The target is a plasmid stabilization protein from unclassified Euryarchaeota, or possibly one domain of it.

Target sequence: MGPRAVAAEKALQPKQRKKLEWWIARLKQDAFAGDQIPKALIPPQLATRSGLPAPIANAWRFELPLAHRGVYTVQSTPGIGAVVLILEILSHKDYDRLFGYG

The site runs along a β-strand and the helices beside it. The binder is a nanobody, numbered sequentially along its chain.

Starting binder: QVQLVESGGGVVQPGRSLRLSCAASGSISSVNEVGWYRQAPGKQRELVASIRTGSGSTNYADSVKGRFTISRDNSKNTMYLQMNSLKPEDTAVYYCYAENLYGIPGGPLVLNLYWGQGTQVTVSS

In silico complex, binder last:
């Protein structure tokens, strides 16, 4: 499986980095702007690879150039704010491997 | 953790001024950016003004440049939006926000977002 989000971000090509910055700006406006991953399809490994307690309550994805995908989760506190955790930035092959299908 | 409370909204005639305040509870020094968004009925939330806490760089929406000024008073843990020459198009709910973006080594990228409950600004004759 590919590197976790911080390490993967450092390896991005310039076009991918620019699109990631665009997505981060978009998520500041709407944390749920990505595509929701059905709860039944969230692999347990997503939590453990990121050091989070399993199971993750929600997961979302967005696309980057060169068939990469970002995977994130949102933790909301009513009246205070939200935490967006970008857990993975994966090639399409590593994404299919993590989610149990090619 | 940061909680944000806006104040200073109201109903004013075109051409008048208002000053919005945003008081933070908790340490605002841990955030990278603070600012204001607004949302008019039937529209998406839009950025009005922001300050990056490290550099002090400001950013303004084109529609408010020259009329609005964002500022901070770190000693009071408060930020302000001075709104001059108000127009009916400025009518919206104004939200202060704060954010922190960082990476956990070996782990996720973390975007912490904090929003107030909003204060209404209505500009009408």
């Amino acid at each position: 499986m590919g590197p976790r989000a911080v390490a993967a971000e450092k390896a991005l090509q310039p076009k991918q980095r620019k699109k990631l910055e665009w997505w981060i700006a978009r998520l500041k406006q709407d944390a749920f702007a990505g595509d929701q991953i059905p709860k039944a399809l969230i692999p347990p490994q997503l939590a453990t690879r990121s050091g989070l307690p399993a199971p993750i309550a929600n997961a979302w994805r967005f696309e980057l150039p060169l068939a990469h995908r970002g995977v994130y989760t949102v933790q909301s506190t009513p009246g205070i704010g939200a935490v967006v955790l970008i857990l993975e930035i994966l090639s399409h092959k590593d994404y299919d491997r993590l989610f149990g299908y090619g | 953790q940061v909680q944000l409370v806006e104040s200073g909204g109201g109903v004013v005639q075109p051409g008048r001024s208002l000053r919005l305040s945003c008081a933070a509870s908790g340490s605002i020094s841990s955030v990278n950016e603070v600012g204001w968004y607004r949302q008019a009925p039937g529209k998406q939330r839009e950025l009005v003004a922001s300050i990056r806490t490290g550099s002090g760089s400001t950013n303004y929406a084109d529609s408010v440049k020259g009329r609005f000024t964002i500022s901070r008073d770190n000693s009071k843990n408060t930020m302000y939006l001075q709104m001059n020459s108000l127009k009916p198009e400025d009518t919206a709910v104004y939200y202060c926000y704060a954010e922190n973006l960082y990476g956990i080594p070996g782990g996720p990228l973390v975007l912490n977002l904090y929003w107030g409950q909003g204060t209404q600004v209505t500009v009408s004759s």

At the start, the binder's CDR3 lies along the target strand, with backbone hydrogen bonds from L109, L111, L113 and W115 to target I86, V84, A82 and I80, respectively. Binder E99 forms a salt bridge with target K28, and binder R52 puts a like charge near that lysine. Binder L101 rests on target I24, and framework Y37 on target Q29.

All structures and binding outcomes here are computer predictions, not measurements.

## Design 1: L111V

Binder L111 lies against target K28 and V84 while pairing with the V84 backbone. With L111V, the binder is predicted to bind far less avidly. The variant has no reliable placement on the target. Valine is shorter and branches next to the backbone, so the site probably depends on leucine's reach and shape. The starting binder remains the working design.

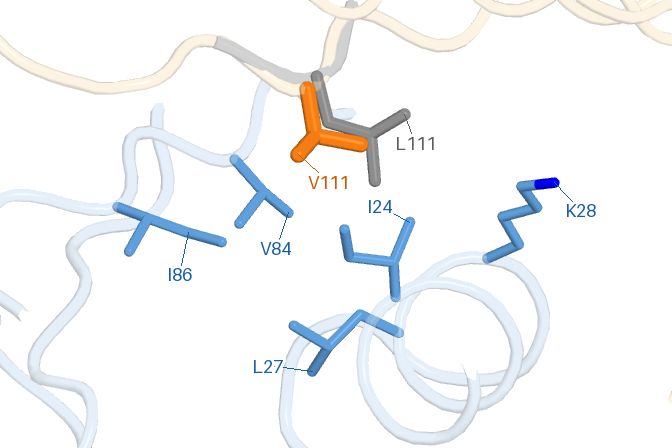
L111V near target L27, K28 and V84, with the old side chain gray, the new one orange and target residues blue. Only one of the repeated predictions is pictured each time, with dashes for its possible hydrogen bonds; the discussion ignores those that don't recur across predictions.

## Design 2: L109I

Binder L109 sits among target A5, V6, E9 and I86, and hydrogen-bonds to the I86 backbone. For L109I, the computed consequence is that binding improves. Isoleucine keeps these contacts, and binder L111 now also reaches target L27. β-branched residues favor extended backbones, so this one may steady the strand pairing while still covering the nonpolar patch. L109I enters the working design.

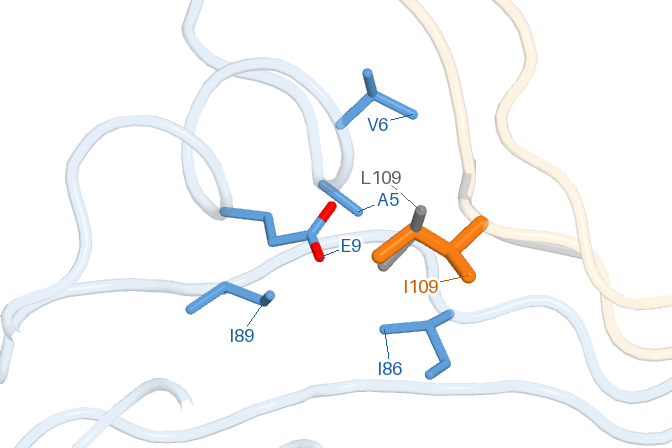
L109I among target A5, V6, E9, I86 and I89.

## Design 3: P108F + I109L

Binder P108 rests on target L87, and I109 fills the patch by target A5, V6, E9 and I86. Under P108F + I109L, the modelled interface becomes much weaker, and the swaps are dropped. No dependable binding pose emerges. Leucine at 109 docked in the starting binder, so suspicion falls mainly on P108F, which trades a compact, rigid residue for a bulky aromatic one.

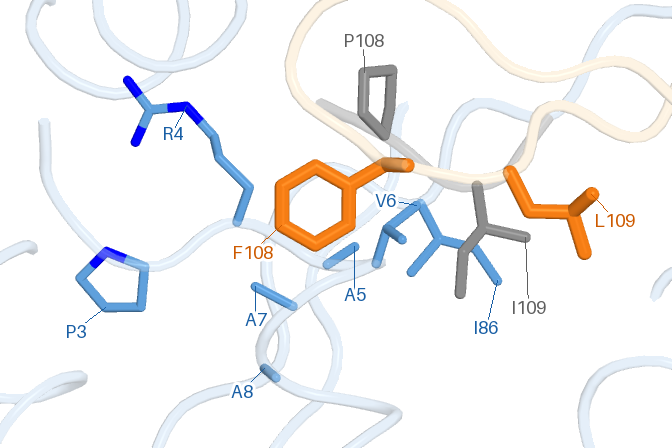
P108F + I109L, laid onto the earlier pose, near target R4, A5, V6 and I86.

## Design 4: G106A + L111A

Binder G106 only grazes target R4, while L111 contacts target L27, K28 and V84. The predicted binding outlook for G106A + L111A is strongly negative, and the working design stands. The binder's position becomes uncertain. Alanine removes most of the side chain at 111, a likely cause given design 1, though G106A may contribute.

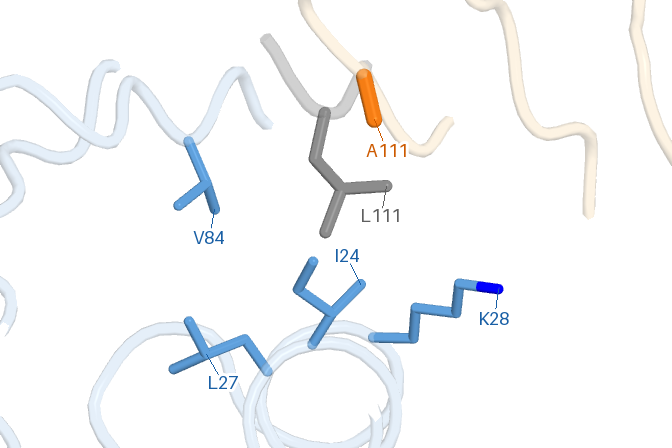
L111A, laid onto the earlier pose, near target I24, L27, K28 and V84.

## Design 5: G103T + I104F

Binder G103 and I104 each brush target V6. The G103T + I104F variant's predicted engagement fades sharply, so neither swap is kept. The pose shifts, and neither new residue holds a target contact. Binder E33 gains a salt bridge to target K28, but I109 loses target V6 and I86, and L111 loses target L27. The larger residues may reshape the loop and unseat its nonpolar contacts.

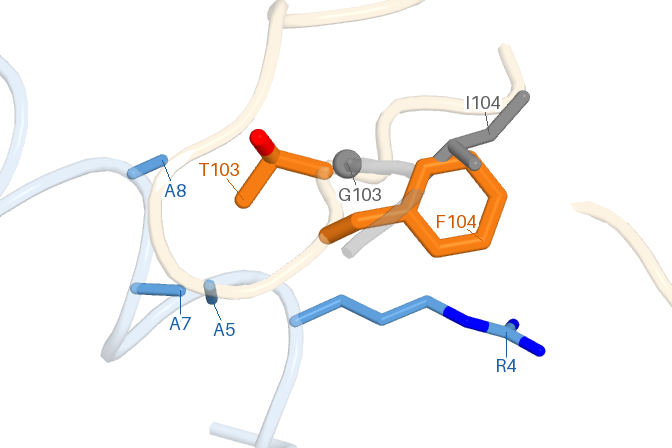
G103T + I104F near target R4, A5, A7 and A8, with the old binder laid onto the new pose.

## Design 6: P108R

This swap replaces the binder proline that leans on target L87. With P108R, the binder is expected to bind far less avidly, and proline stays. The pose is different: the arginine hydrogen-bonds to the backbone of target R49, close to that residue's own positive charge. Together with design 3, this suggests that proline's small, rigid ring helps position the start of the binder's strand.

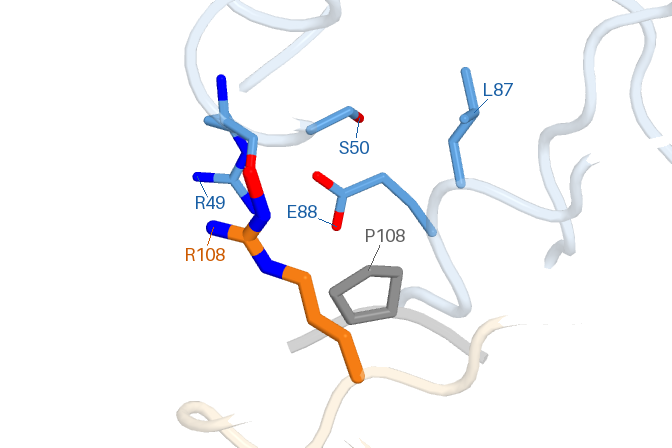
P108R near target R49, S50, L87 and E88, with the old binder laid onto the new pose.

## Design 7: N112E

Binder N112 makes only glancing contact with target A82 and V83. For N112E, the prediction is that binding improves. The glutamate settles against target V83, with no salt bridge in evidence. Its longer side chain may cover the valine better, and glutamate generally suits a β-strand better than asparagine does. N112E joins the working design.

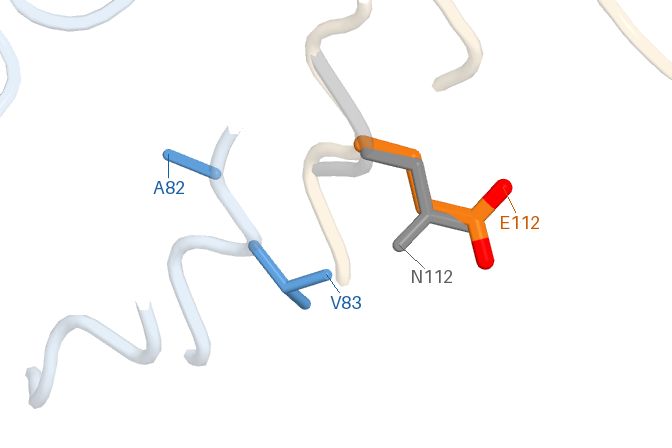
N112E beside target A82 and V83.

## Design 8: L113K

Binder L113 presses against target K28 and pairs with the backbone of target A82. Under L113K, the computed interface becomes weaker, so leucine is retained. The lysine keeps the pairing and hydrogen-bonds to the K28 backbone, but no longer packs against that residue. Binder W115 also loses its packing on target G81 and A82. A polar bond seems a poor substitute for nonpolar contact here.

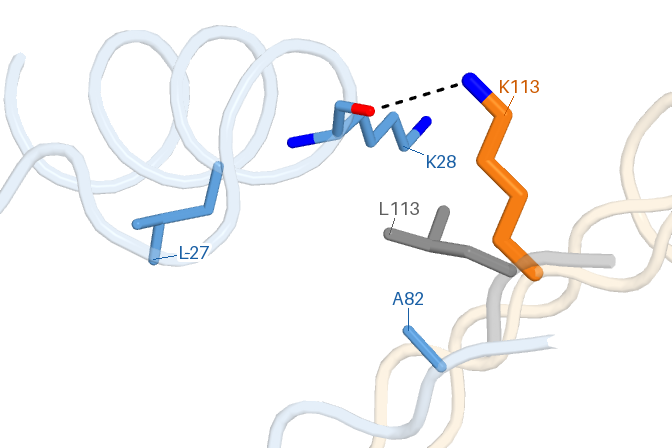
L113K near target L27, K28 and A82.

## Design 9: G106W + V110E

Binder G106 has no lasting target contact in the working design, and V110 lies on target L85. The modelled binding outlook for G106W + V110E is strongly negative, and both are discarded. The variant finds no trustworthy pose. Glutamate would put a charge against a leucine, and tryptophan could crowd the loop; either might be responsible.

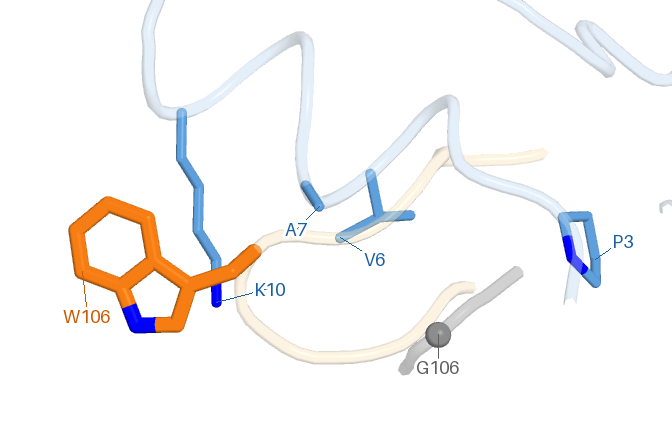
G106W, laid onto the earlier pose, near target P3, V6, A7 and K10.

## Design 10: V31I

Binder V31, in CDR1, makes no consistent contact with the target. The V31I variant's predicted engagement remains about steady, and the swap is not adopted. Isoleucine also stays clear of the target. Elsewhere, binder E33 gains a salt bridge to target K28, and binder R45 a backbone hydrogen bond to target Q29. Meanwhile binder L101 loses target I24, L111 loses target L27, and W115 loses its bond to target I80. These changes may roughly cancel.

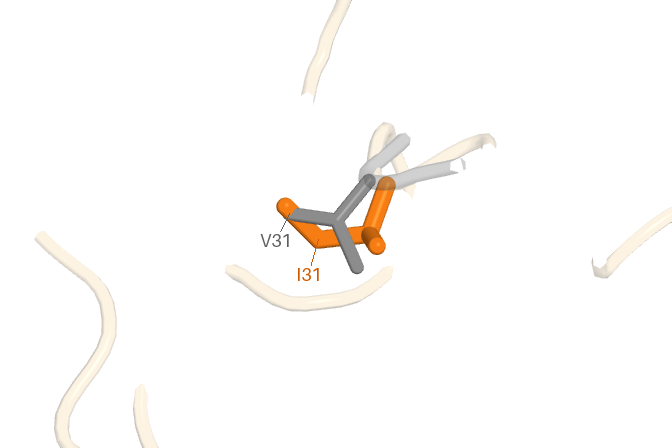
V31I, with no target residue close enough to be drawn.

## Design 11: S55D + E99S

Binder S55, in CDR2, sits away from the target, while E99 lies against target K28 and forms a salt bridge with it. With S55D + E99S, the binder is predicted to bind more avidly. D55 stays out of contact and S99 only skims K28, but the E33 salt bridge to K28 and the R45 bond to target Q29 appear again. A smaller residue at 99 may leave room for E33 to pair with the lysine. However, both contacts also arose in design 10 without a gain, so they do not fully explain the result, and neither swap can be credited alone. Both enter the working design.

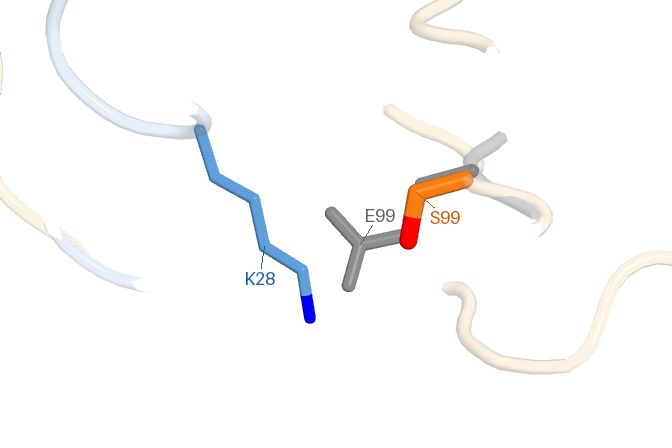
E99S beside target K28.

## Design 12: G107W

Binder G107 forms a backbone hydrogen bond with target V6. For G107W, the computed result is that binding worsens greatly, so glycine stays. The tryptophan lies on target M1, the V6 bond is gone, and binder G106 loses the backbone hydrogen bond it now makes to target R4. Having no side chain probably lets glycine bring the loop close to the helix.

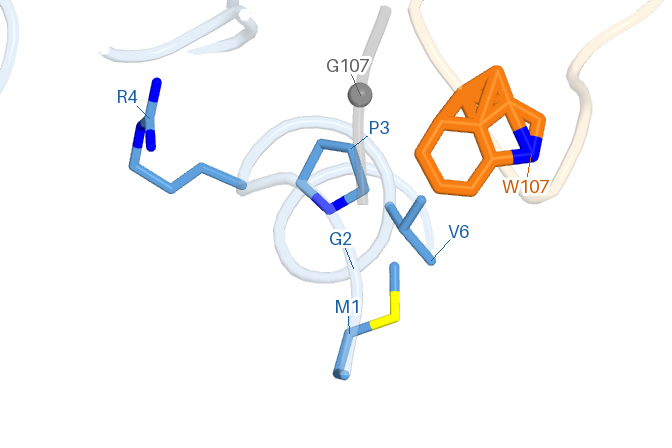
G107W near target M1, G2, P3, R4 and V6.

## Design 13: G107M + L111R

Binder G107 supplies the bond to target V6, and L111 nestles among target L27, K28 and V84. Under G107M + L111R, the predicted interface becomes far weaker, and the pair is set aside. No pose can be assigned with confidence. Methionine adds bulk at a close approach, and arginine brings positive charge into a largely nonpolar site beside a lysine. Either could account for the loss.

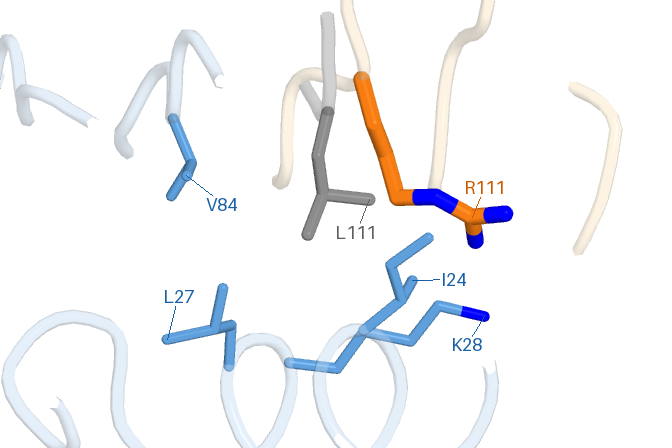
L111R, laid onto the earlier pose, near target I24, L27, K28 and V84.

## Design 14: I109A + L113V

Binder I109 covers target A5, V6, E9 and I86, while L113 leans on target K28 and pairs with target A82. The computed binding outlook for I109A + L113V is strongly negative, and the working design is unchanged.

V113 keeps leucine's contacts. A109 retains the I86 backbone bond but gives up the patch, contacting target M1 instead. The pose shifts: binder P108 moves from target L87 to L52 and L85, and binder G106 and G107 lose their bonds to target R4 and V6. Lost bulk at 109 is the likelier cause, although it is not tested alone.

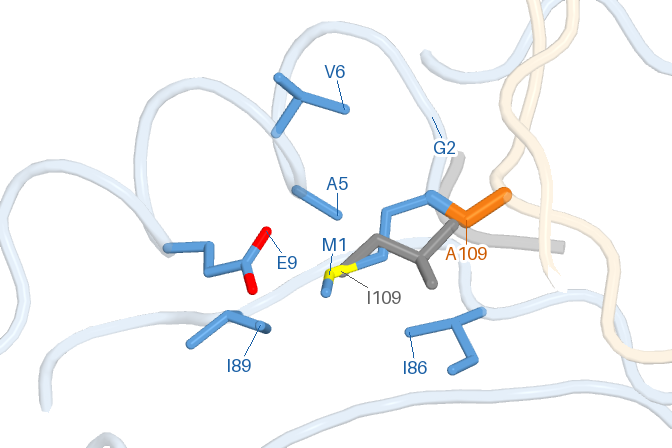
I109A near target M1, A5, V6, E9 and I86.

## Design 15: L111Y + Y114F

Binder L111 contacts target L27, K28 and V84, whereas Y114 lightly touches target I80 and G81. The L111Y + Y114F variant's modelled engagement fades markedly, and neither swap is carried forward. F114 behaves much as tyrosine did. Y111 keeps K28 and V84 but misses L27, and binder R45 loses its bond to target Q29. The flat ring probably fits poorly, consistent with a site that needs leucine's shape.

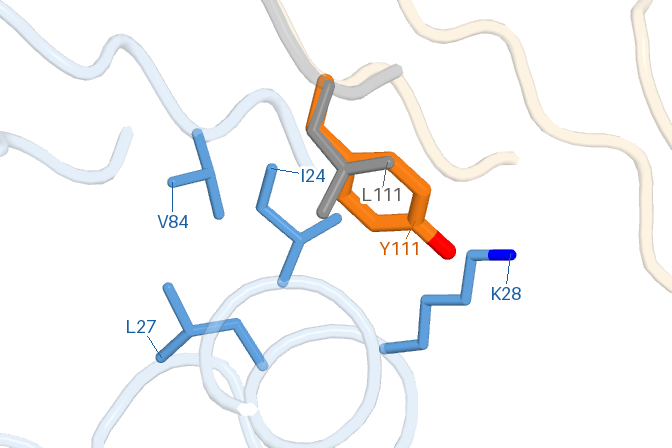
L111Y near target I24, L27, K28 and V84.

## Design 16: G106D + L113Q

Binder G106 makes a backbone hydrogen bond to target R4, and L113 contacts target K28 and pairs with target A82. With G106D + L113Q, the binder is expected to bind less avidly, so both are left out. D106 preserves the R4 bond. Q113 pairs with the backbones of target G81 and A82 but loses the packing on K28. As in design 8, a polar residue at 113 seems costly, though G106D may share the blame.

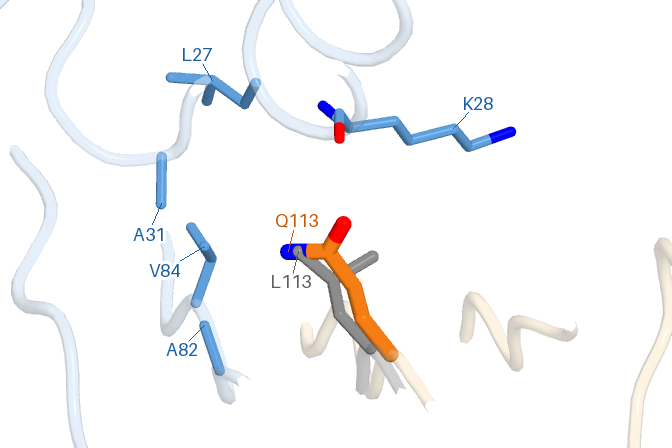
L113Q near target L27, K28, A82 and V84.

## What the target wants

The best overall is design 11, carrying S55D + E99S + L109I + N112E. Its interface is modelled with confidence, and it is predicted to bind far better than the starting binder.

Final binder: QVQLVESGGGVVQPGRSLRLSCAASGSISSVNEVGWYRQAPGKQRELVASIRTGDGSTNYADSVKGRFTISRDNSKNTMYLQMNSLKPEDTAVYYCYASNLYGIPGGPIVLELYWGQGTQVTVSS

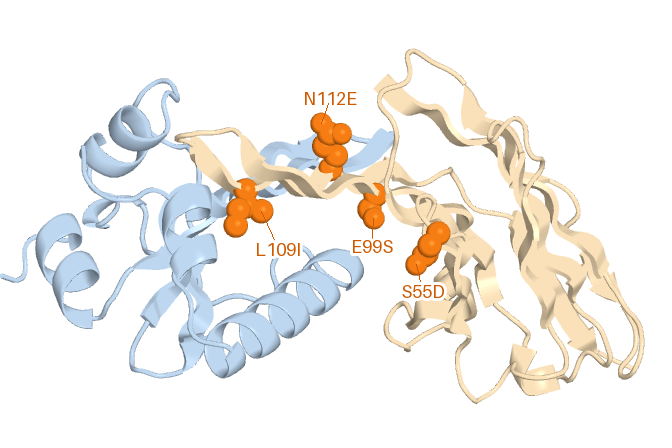
The final complex, with the target pale blue, the binder pale orange and the side chains that differ from the start as orange spheres.

The predictions favor a CDR3 that pairs with the target strand from I80 to I86 and anchors itself with well-fitted aliphatic side chains. On the binder, that means isoleucine at 109 against target A5, V6, E9 and I86, leucine at 111 against target L27, K28 and V84, and leucine at 113 against K28. Between them, binder V110 covers target L85, and glutamate is preferred to asparagine at 112, over target V83.

Just before the strand, they favor glycine at binder 107 and proline at 108, which appear to hold the loop against target V6 and L87. At the edge, binder E33 offers target K28 an acidic partner, so the E99 salt bridge is dispensable, at least alongside S55D.

The predictions disfavor bulky residues at binder 107 or 108, and every replacement tried for L111. They also argue against polar side chains at 113, even when these add a hydrogen bond. On the weaker evidence of paired swaps, they discourage shrinking 109, charging 110, or enlarging 103 and 104 together.